# Tuning a nanobody against a PadR-family regulator

The target is Transcription regulator PadR N-terminal domain-containing protein.

Target sequence: MNVQFKKGVLELVVLEEIKKTDQYGYELSQNIGKHLSIADGTLYPMLRRLVKEGVLETYSGKESSGPARKYYKITDSGKIHLEALKVEWRELVSAVERLISEKEG

Starting nanobody, numbered sequentially along the chain: QVQLVESGGGLVQPGGSLRLSCVASGFTLSSFAINWFRQAPGKEREFVAGVSIGGRLTYYADSVKGRFTVSRDDAKNTVYLQMNSLKPEDTGVYYCKRFSSFFAPSLWGQGTQVTVSS

Predicted structure:
């Protein structure tokens, strides 16, 4: 599979999950893992890059007890990026499905 | 070549206005969302404003809300940043950015200097 395409798919899924709710890394890995296989060696470097690029930001989560956790939150810049990925994904899926169906008639 | 080129920067007094342009060449801008970032000396690059594909959504950093307006003219392959009521803290190099897509990597412009000073 094209590396750029795979990267875009994973990025879309990660950003969509974080947009639904701010999450720390393990929680995110578990939630994505319900639907897709993703290695920690892929996820955490992506999260670091997305923070550096201003797509995500982090904050320390508060618990009554236990250690603080690093939560990821999507930024306004990130919401624009996510929307663009979703538009592109929908257009790609629509085009492919249309072509697959053209032989029906 | 695939590139983004910013222009319209310059020296302006506090309270003044500038209009920045970000022109795409080598690709069709209408397929991409575009964000503006800025970087003051000694500081990290920070988000300023962004516009979605088709212009349906715009976002602004709190520090520029009400003063800056981002827009796009896809027929001209250009995104604009109208900057009004400029303050010294708006000083910096302004960059436009195209985020990556499924088939294209991300791309930064070279930047344009904005200086707000008496």
């Amino acid at each position: 599979m094209n590396v750029q395409f795979k990267k875009g798919v994973l990025e879309l899924v990660v950003l969509e999950e974080i947009k639904k709710t701010d999450q720390y890394g393990y929680e995110l890995s578990q939630n994505i893992g319900k639907h897709l296989s993703i290695a920690d060696g892929t996820l955490y470097p992506m999260l670091r890059r997305l923070v550096k690029e201003g797509v995500l930001e982090t904050y320390s989560g508060k618990e009554s007890s236990g250690p603080a956790r690093k939560y990821y939150k999507i930024t306004d810049s990130g919401k624009i990026h996510l929307e663009a990925l979703k538009v592109e994904w929908r257009e790609l899926v629509s085009a492919v499905e249309r072509l697959i169906s053209e032989k029906e008639g | 070549q695939v590139q983004l080129v910013e222009s319209g920067g310059g020296l302006v007094q506090p309270g003044g206005s500038l209009r920045l342009s970000c022109v795409a060449s080598g690709f069709t801008l209408s397929s991409f969302a575009i964000n503006w970032f800025r970087q003051a000396p000694g500081k990290e690059r920070e988000f300023v404003a962004g516009v979605s594909i088709g212009g349906r959504l715009t976002y602004y950093a709190d520090s520029v809300k009400g003063r800056f307006t981002v827009s796009r003219d896809d027929a001209k392959n250009t995104v604009y940043l109208q900057m009004n009521s400029l303050k010294p803290e708006d000083t910096g190099v302004y960059y436009c950015k195209r985020f990556s897509s499924f088939f294209a990597p991300s791309l930064w412009g070279q930047g344009t200097q904005v200086t707000v000073s008496s």

All structures and binding effects here are computed predictions, and none is an experimental result.

## CDR2 and the CDR3 loop

True or false: relative to the starting design, the binder substitutions L57→D + F99→W would favor binding. False; they are predicted to disfavor it. In CDR3, tryptophan keeps F99's contacts with target V55 and H81 and also reaches E53. In CDR2, L57 only grazes target E83, and aspartate makes no lasting contact, while binder Y59 loses target K79. An acid may be unwelcome so near E83, though either substitution could be responsible.

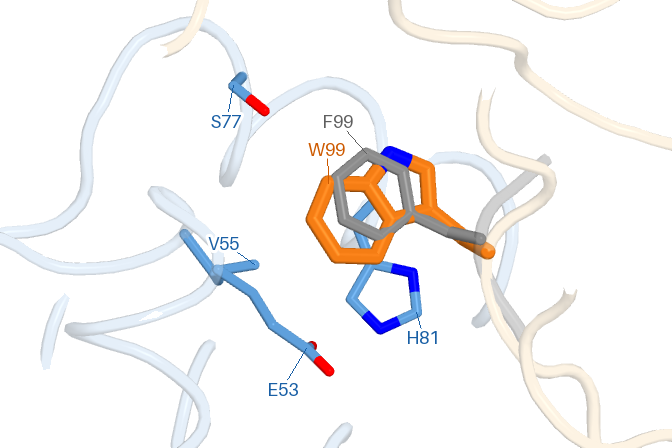
F99→W with target E53, V55, S77 and H81; in close-ups the old side chain is gray, the new one orange and the target's residues blue. Here and below, any dashes link polar atoms that lie close in one sampled model; the text goes by what most predictions agree on, which may be fewer bonds.

How would you rate Y59→R + F102→N as a modification? Harmful, the prediction says. Binder F102, in CDR3, nestles among target F5, G8, V9, L85, E88 and W89. Asparagine hydrogen-bonds to G8 and E88 but gives up most of that packing, probably a poor trade on such a hydrophobic patch. In CDR2, arginine keeps Y59's contacts with target D76, K79 and I80, yet brings a positive charge close to K79.

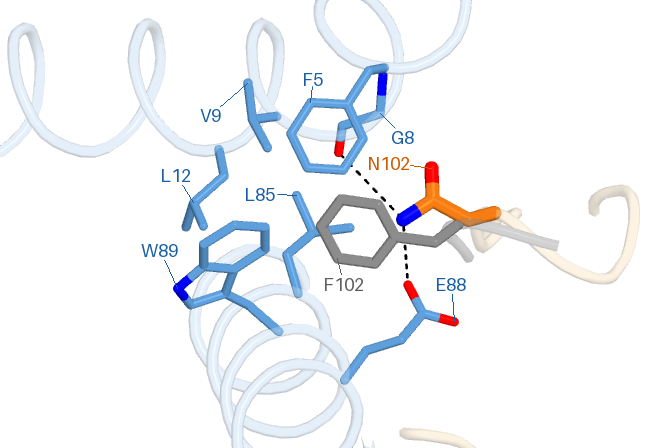
F102→N with target F5, G8, V9, L85, E88 and W89.

Is S100→R + S101→G expected to increase affinity? Yes, an increase is expected. Binder S100 only skims the target, whereas arginine reaches far enough from CDR3 to form salt bridges with target E11 and E53. These plausibly outweigh the nearby like charge of target R49 and the loss of binder K97's bridge to E53. Glycine gives up S101's backbone hydrogen bond to target Q4 and may let the loop adjust, but its share is unknown. This design becomes the incumbent, the best so far, on which the next round builds.

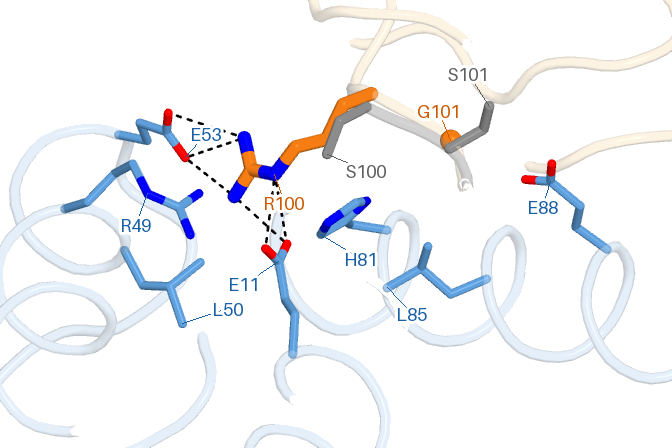
S100→R + S101→G with target E11, R49, E53, H81 and E88.

Will the target be bound less tightly after R100→P + F103→Q? Yes, far less tightly in the prediction. Proline rests against target H81 but cannot replace the salt bridges to E11 and E53. Further along CDR3, glutamine loses F103's packing against target F5 and L92, keeping only glancing contacts. Charge pairing and hydrophobic contact disappear together, and both losses may matter.

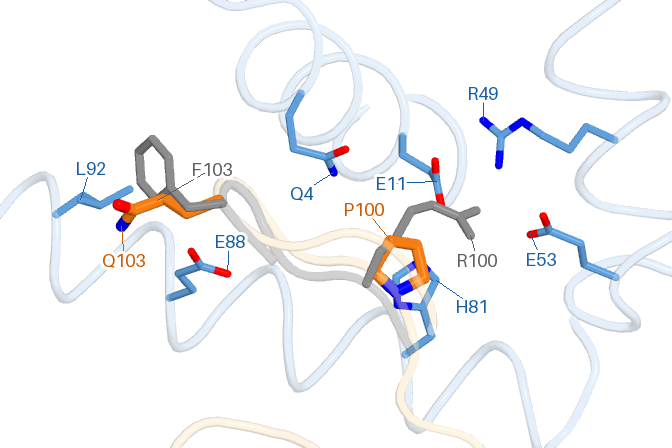
R100→P + F103→Q with target Q4, E11, E53, H81 and L92.

Is predicted binding stronger or weaker with Y59→D + F99→Y? Weaker. Aspartate abandons Y59's contacts with target K79 and I80 and sits against D76, an acid that should repel it. Tyrosine at 99 preserves the packing on target V55 and H81 and adds a hydrogen bond to the backbone of E53. However, binder R100 loses its bridge to target E11, so the added bond comes alongside several likely costs.

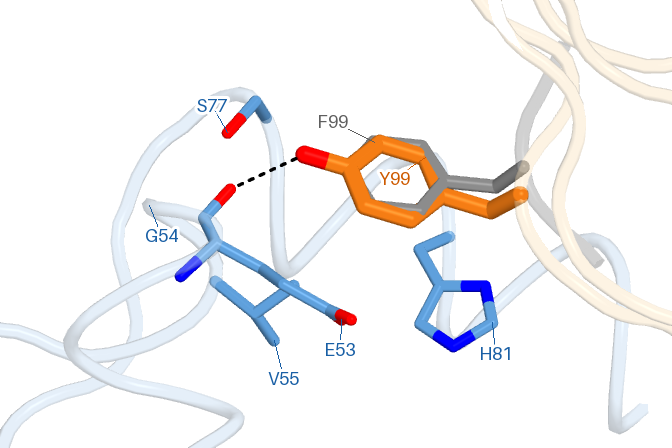
F99→Y with target E53, G54, V55, S77 and H81.

## Side chains facing target I80, H81 and E11

True or false: S52→R + Y59→R would improve on the incumbent. False; predicted binding is much worse, and no reliable bound arrangement emerges. In the incumbent, the small CDR2 residue S52 just brushes target I80, while Y59 lies across D76, K79 and I80. Two long, positive side chains might crowd this helix and repel K79, but there are no trustworthy new contacts to confirm that.

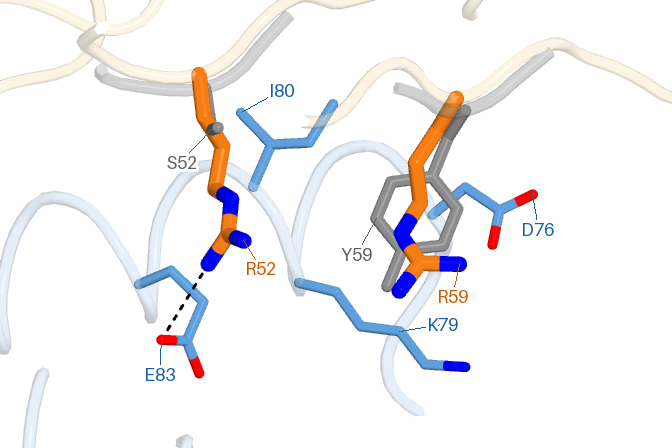
S52→R + Y59→R with target D76, K79, I80 and E83.

What rating does A33→G + R100→K deserve? Very harmful, by prediction, with the binder's placement left uncertain. A33, in CDR1, has only faint contact with target I80 and A84. Lysine keeps the charge of binder R100 but lacks its broad guanidinium group, which can donate hydrogen bonds in several directions. That shape may be needed to engage both target E11 and E53, although this round cannot separate the two substitutions.

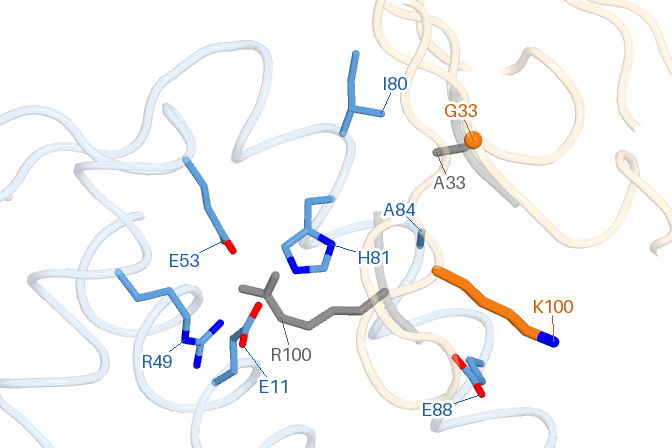
A33→G + R100→K, laid onto the earlier design's pose, with target E11, R49, E53, I80 and A84.

Should L57→T + R100→F raise affinity? No; a large decrease is expected, and the complex cannot be modelled with confidence. Binder L57 packs against target E83 in the incumbent, and threonine is shorter. Phenylalanine at 100 offers bulk but no charge to target E11 and E53, so the missing salt bridges are a reasonable suspect.

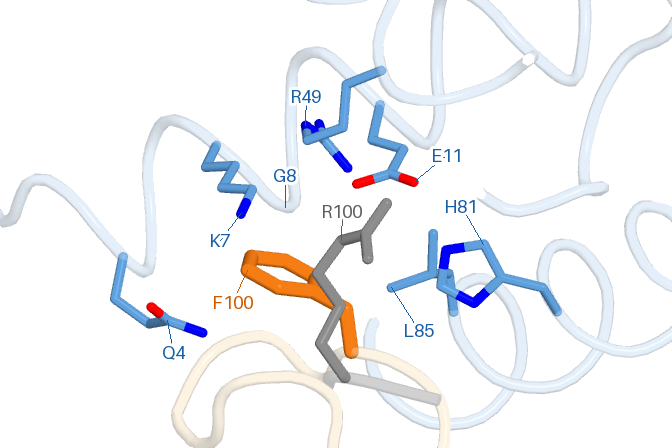
R100→F with target K7, E11, R49, H81 and L85.

Does I53→L + F99→K loosen the binder's hold? Yes, greatly, according to a prediction that finds no dependable docking position. Binder I53, in CDR2, lies against target A84 and V87, and leucine keeps its hydrophobic character while changing the branching. Lysine at 99 is the more drastic change, putting a flexible, charged chain where a ring covered target V55 and H81. Either could disturb the fit.

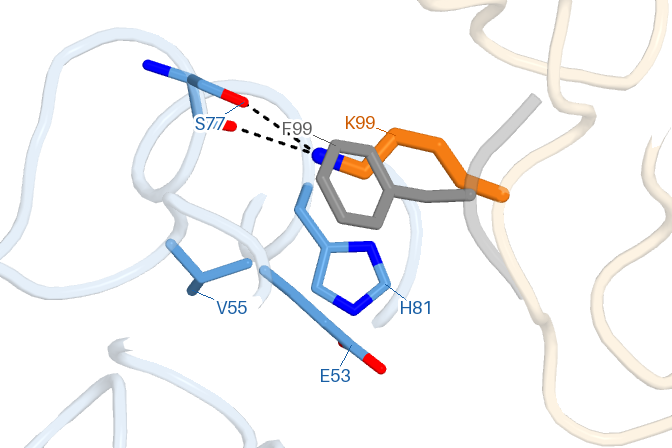
F99→K with target E53, V55, S77 and H81.

Which word suits the G50→L + R100→Y variant's predicted binding: stronger or weaker? Weaker, by a wide margin, and again without a credible pose. Binder G50, in CDR2, lies just within reach of target I80, so a leucine might not have room. Tyrosine, meanwhile, removes the positive charge that binder R100 presents to target E11 and E53.

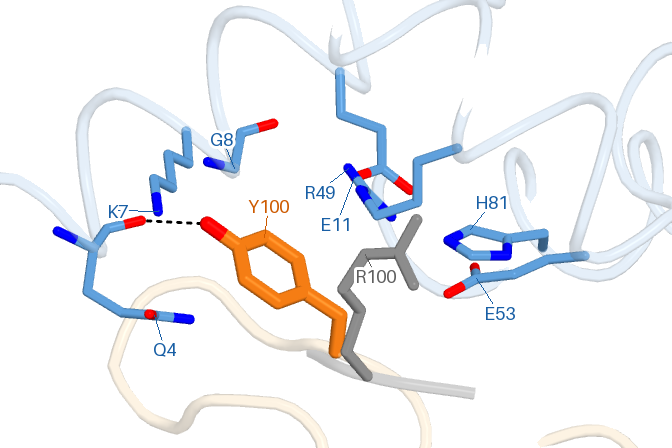
R100→Y with target K7, E11, R49, E53 and H81.

True or false: Y59→N + R100→Y would favor binding. False; it is predicted to disfavor binding strongly. This time the new contacts can be read. Binder Y100 packs against target K7, E11 and H81 and hydrogen-bonds to the latter two. Asparagine at 59 bonds to the backbone of target D76 and retains I80, but loses K79. Neutral hydrogen bonds apparently cannot make up for losing both the salt bridges and the ring at 59.

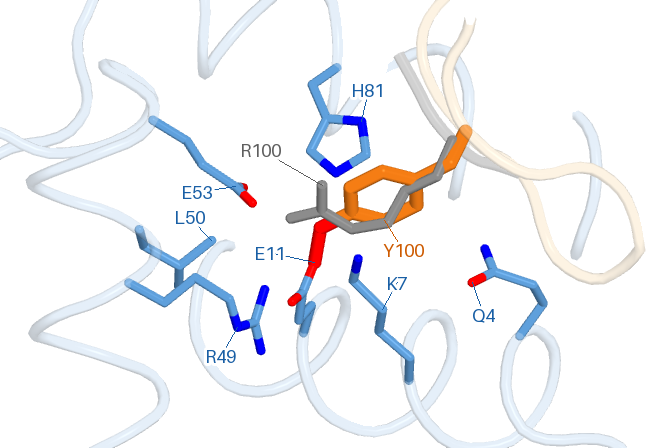
R100→Y with target K7, E11, R49, E53 and H81.

## CDR1 and the C-terminal side of CDR3

How would you rate A33→G + S106→D? Beneficial, the prediction says, although the contacts do not explain it well. Glycine brushes target I80 and A84 just as alanine did. S106, in CDR3, has no steady contact, and aspartate there comes near the like charge of target E53. Binder N35 and F99 both gain packing on target S77, perhaps reflecting a closer seating.

Both substitutions enter the incumbent. Since glycine at 33 is tolerated here, lysine becomes the likelier cause of the earlier A33→G + R100→K result.

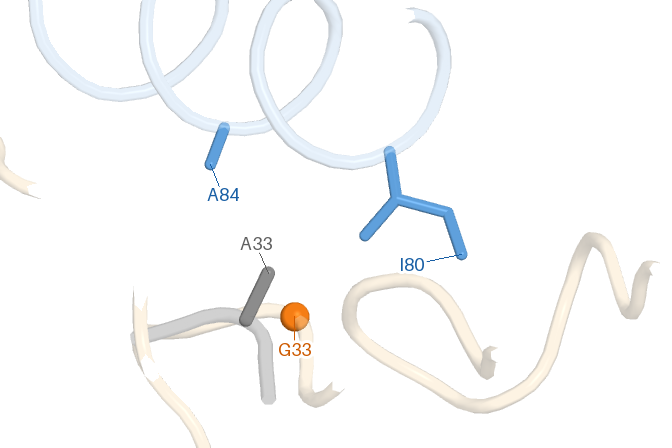
A33→G with target I80 and A84.

Is G33→R + F103→D expected to increase affinity? No; a steep decrease is expected, with no well-defined complex. Arginine asks for a lot of space where binder G33 faces target I80 and A84. Aspartate replaces a ring that packs on target F5 with a charge. Crowding and lost hydrophobic contact are both plausible causes.

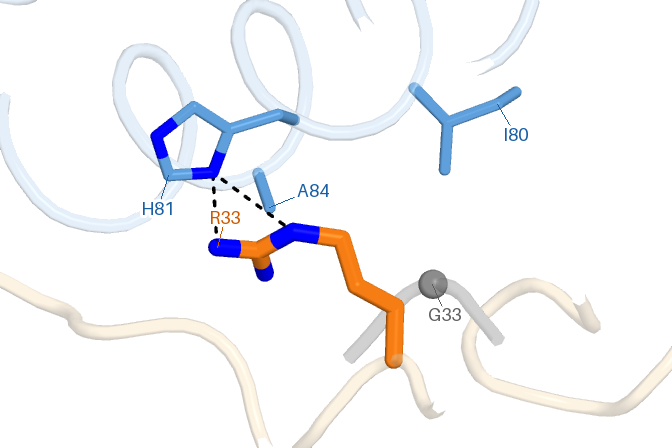
G33→R with target I80, H81 and A84.

Will the target be held less tightly after S52→D + F102→P? Yes, much less tightly in the prediction, which settles on no convincing pose. Proline removes the binder ring that fits among target F5, G8, V9, L85, E88 and W89. It also constrains the backbone and may disrupt this position's hydrogen bond to E88. Aspartate at 52 adds a possible cost of its own by placing a charge near hydrophobic target I80.

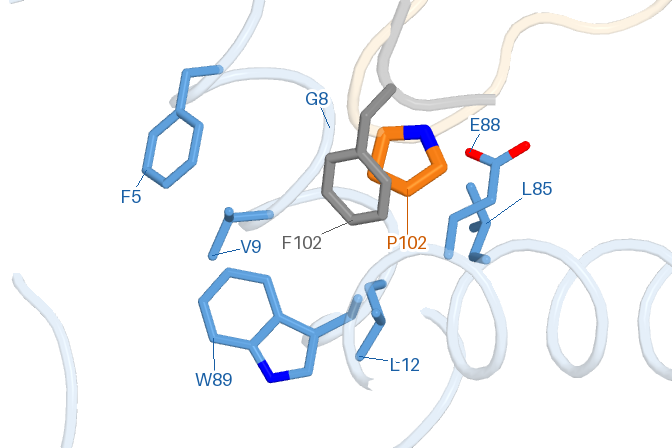
F102→P with target F5, G8, V9, L85, E88 and W89.

Stronger or weaker: what is predicted for G33→A + R100→S? Far weaker. Both substitutions restore starting residues. Alanine makes the same faint contacts with target I80 and A84 as glycine, while serine trades the bridges to E11 and E53 for a hydrogen bond to target K7. Binder N35 and F99 also lose target S77, and framework F47 loses D76. With alanine already tolerated in an earlier incumbent, suspicion falls mainly on the missing arginine.

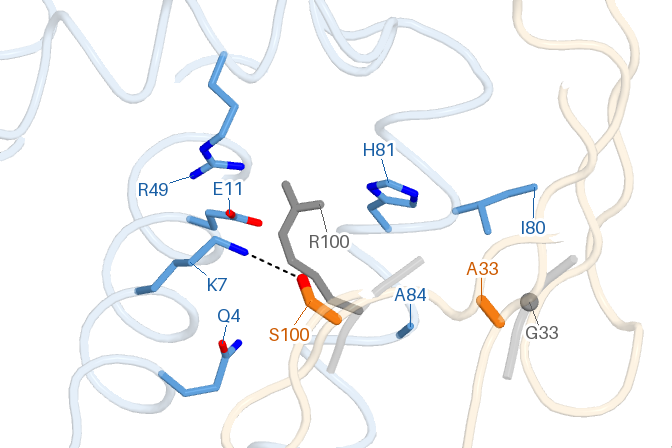
G33→A + R100→S with target K7, E11, R49, I80 and A84.

## Around CDR2 and the target's D76–L92 helix

True or false: relative to the incumbent, G55→A + T58→I would favor binding. True, as predicted, and both are carried forward. Neither CDR2 position makes steady contact with the target before or after, so direct contacts offer no explanation. Nearby, binder L57 regains its packing on target E83, while F99 loses S77. The substitutions may help shape CDR2, but that is only an inference.

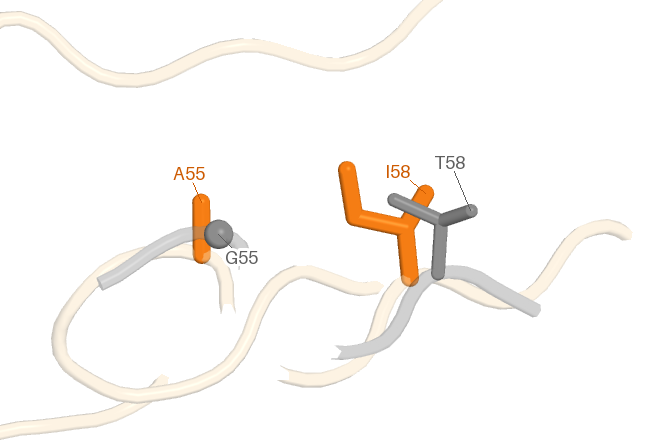
G55→A + T58→I, with no target residue close enough to be drawn.

How does G33→I + L57→Q rate? Very harmful, in the prediction. Isoleucine presses on target I80, which glycine only brushed, and glutamine at 57 exchanges target E83 for I80. The binder shifts position, with its N35 losing target S77 and I80 and its F47 losing D76. Extra bulk at 33 may pry the surfaces apart, which would fit the arginine variant too, though neither was tested alone.

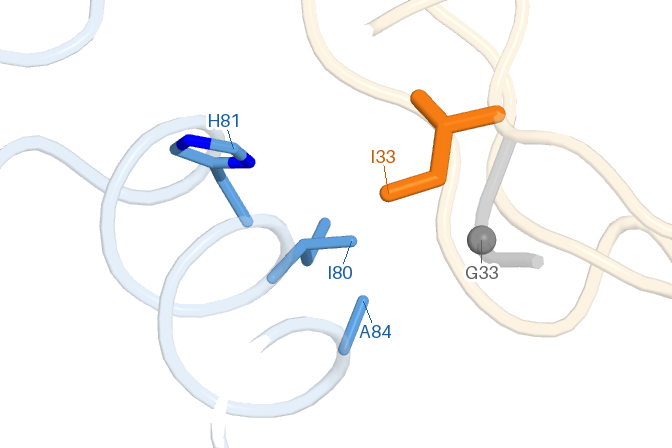
G33→I with target I80, H81 and A84.

Would you expect N35→S + G101→H to increase affinity? No; a decrease is expected. Histidine packs against target E88 and hydrogen-bonds to it, but neighboring binder F102 loses contact with target L85. In CDR1, the shorter serine only grazes target S77 and I80, where N35 packed. The new bond seems too little to offset looser packing in two places.

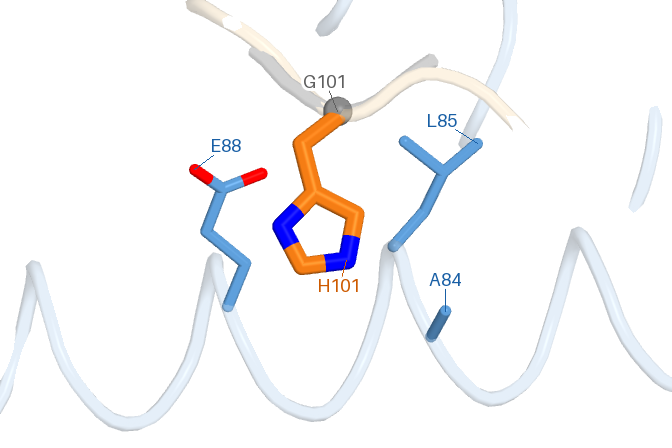
G101→H with target A84, L85 and E88.

## What this target wants from a binder

The best design overall carries A33→G + G55→A + T58→I + S100→R + S101→G + S106→D. It is predicted to bind far better than the starting nanobody, with moderate confidence in the modelled interface.

Final sequence: QVQLVESGGGLVQPGGSLRLSCVASGFTLSSFGINWFRQAPGKEREFVAGVSIGARLIYYADSVKGRFTVSRDDAKNTVYLQMNSLKPEDTGVYYCKRFRGFFAPDLWGQGTQVTVSS

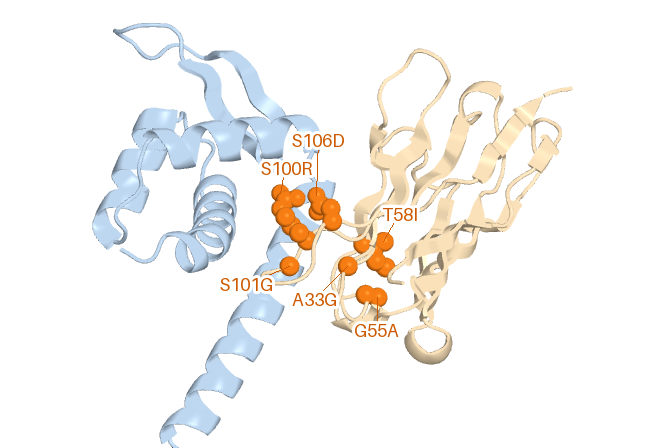
The whole final complex, with the target pale blue, the binder pale orange and the side chains that differ from the start as orange spheres.

The predictions favor a CDR3 with arginine at 100, bridging target E11 and E53, and phenylalanine at 102, set among target G8, V9, L85, E88 and W89. Every variant that replaces either residue fares worse, even with lysine at 100. Phenylalanine at 99, against target V55 and H81, also goes unbeaten.

Along the target's D76–L92 helix, they favor keeping binder Y59 across D76, K79 and I80, N35 on S77 and I80, F47 on D76 and S77, I53 on A84 and V87, and L57 on E83. Small residues appear to suit binder positions 33, 50, 52 and 101. Because all substitutions came in pairs, these single-position preferences remain inferences, and the contributions of binder A55, I58 and D106 are unexplained.

The changes to avoid, as far as the predictions go, are bulk facing target I80, a charge at binder position 59, polar replacements for binder F103, and trading a salt bridge or well-seated ring for a neutral hydrogen bond.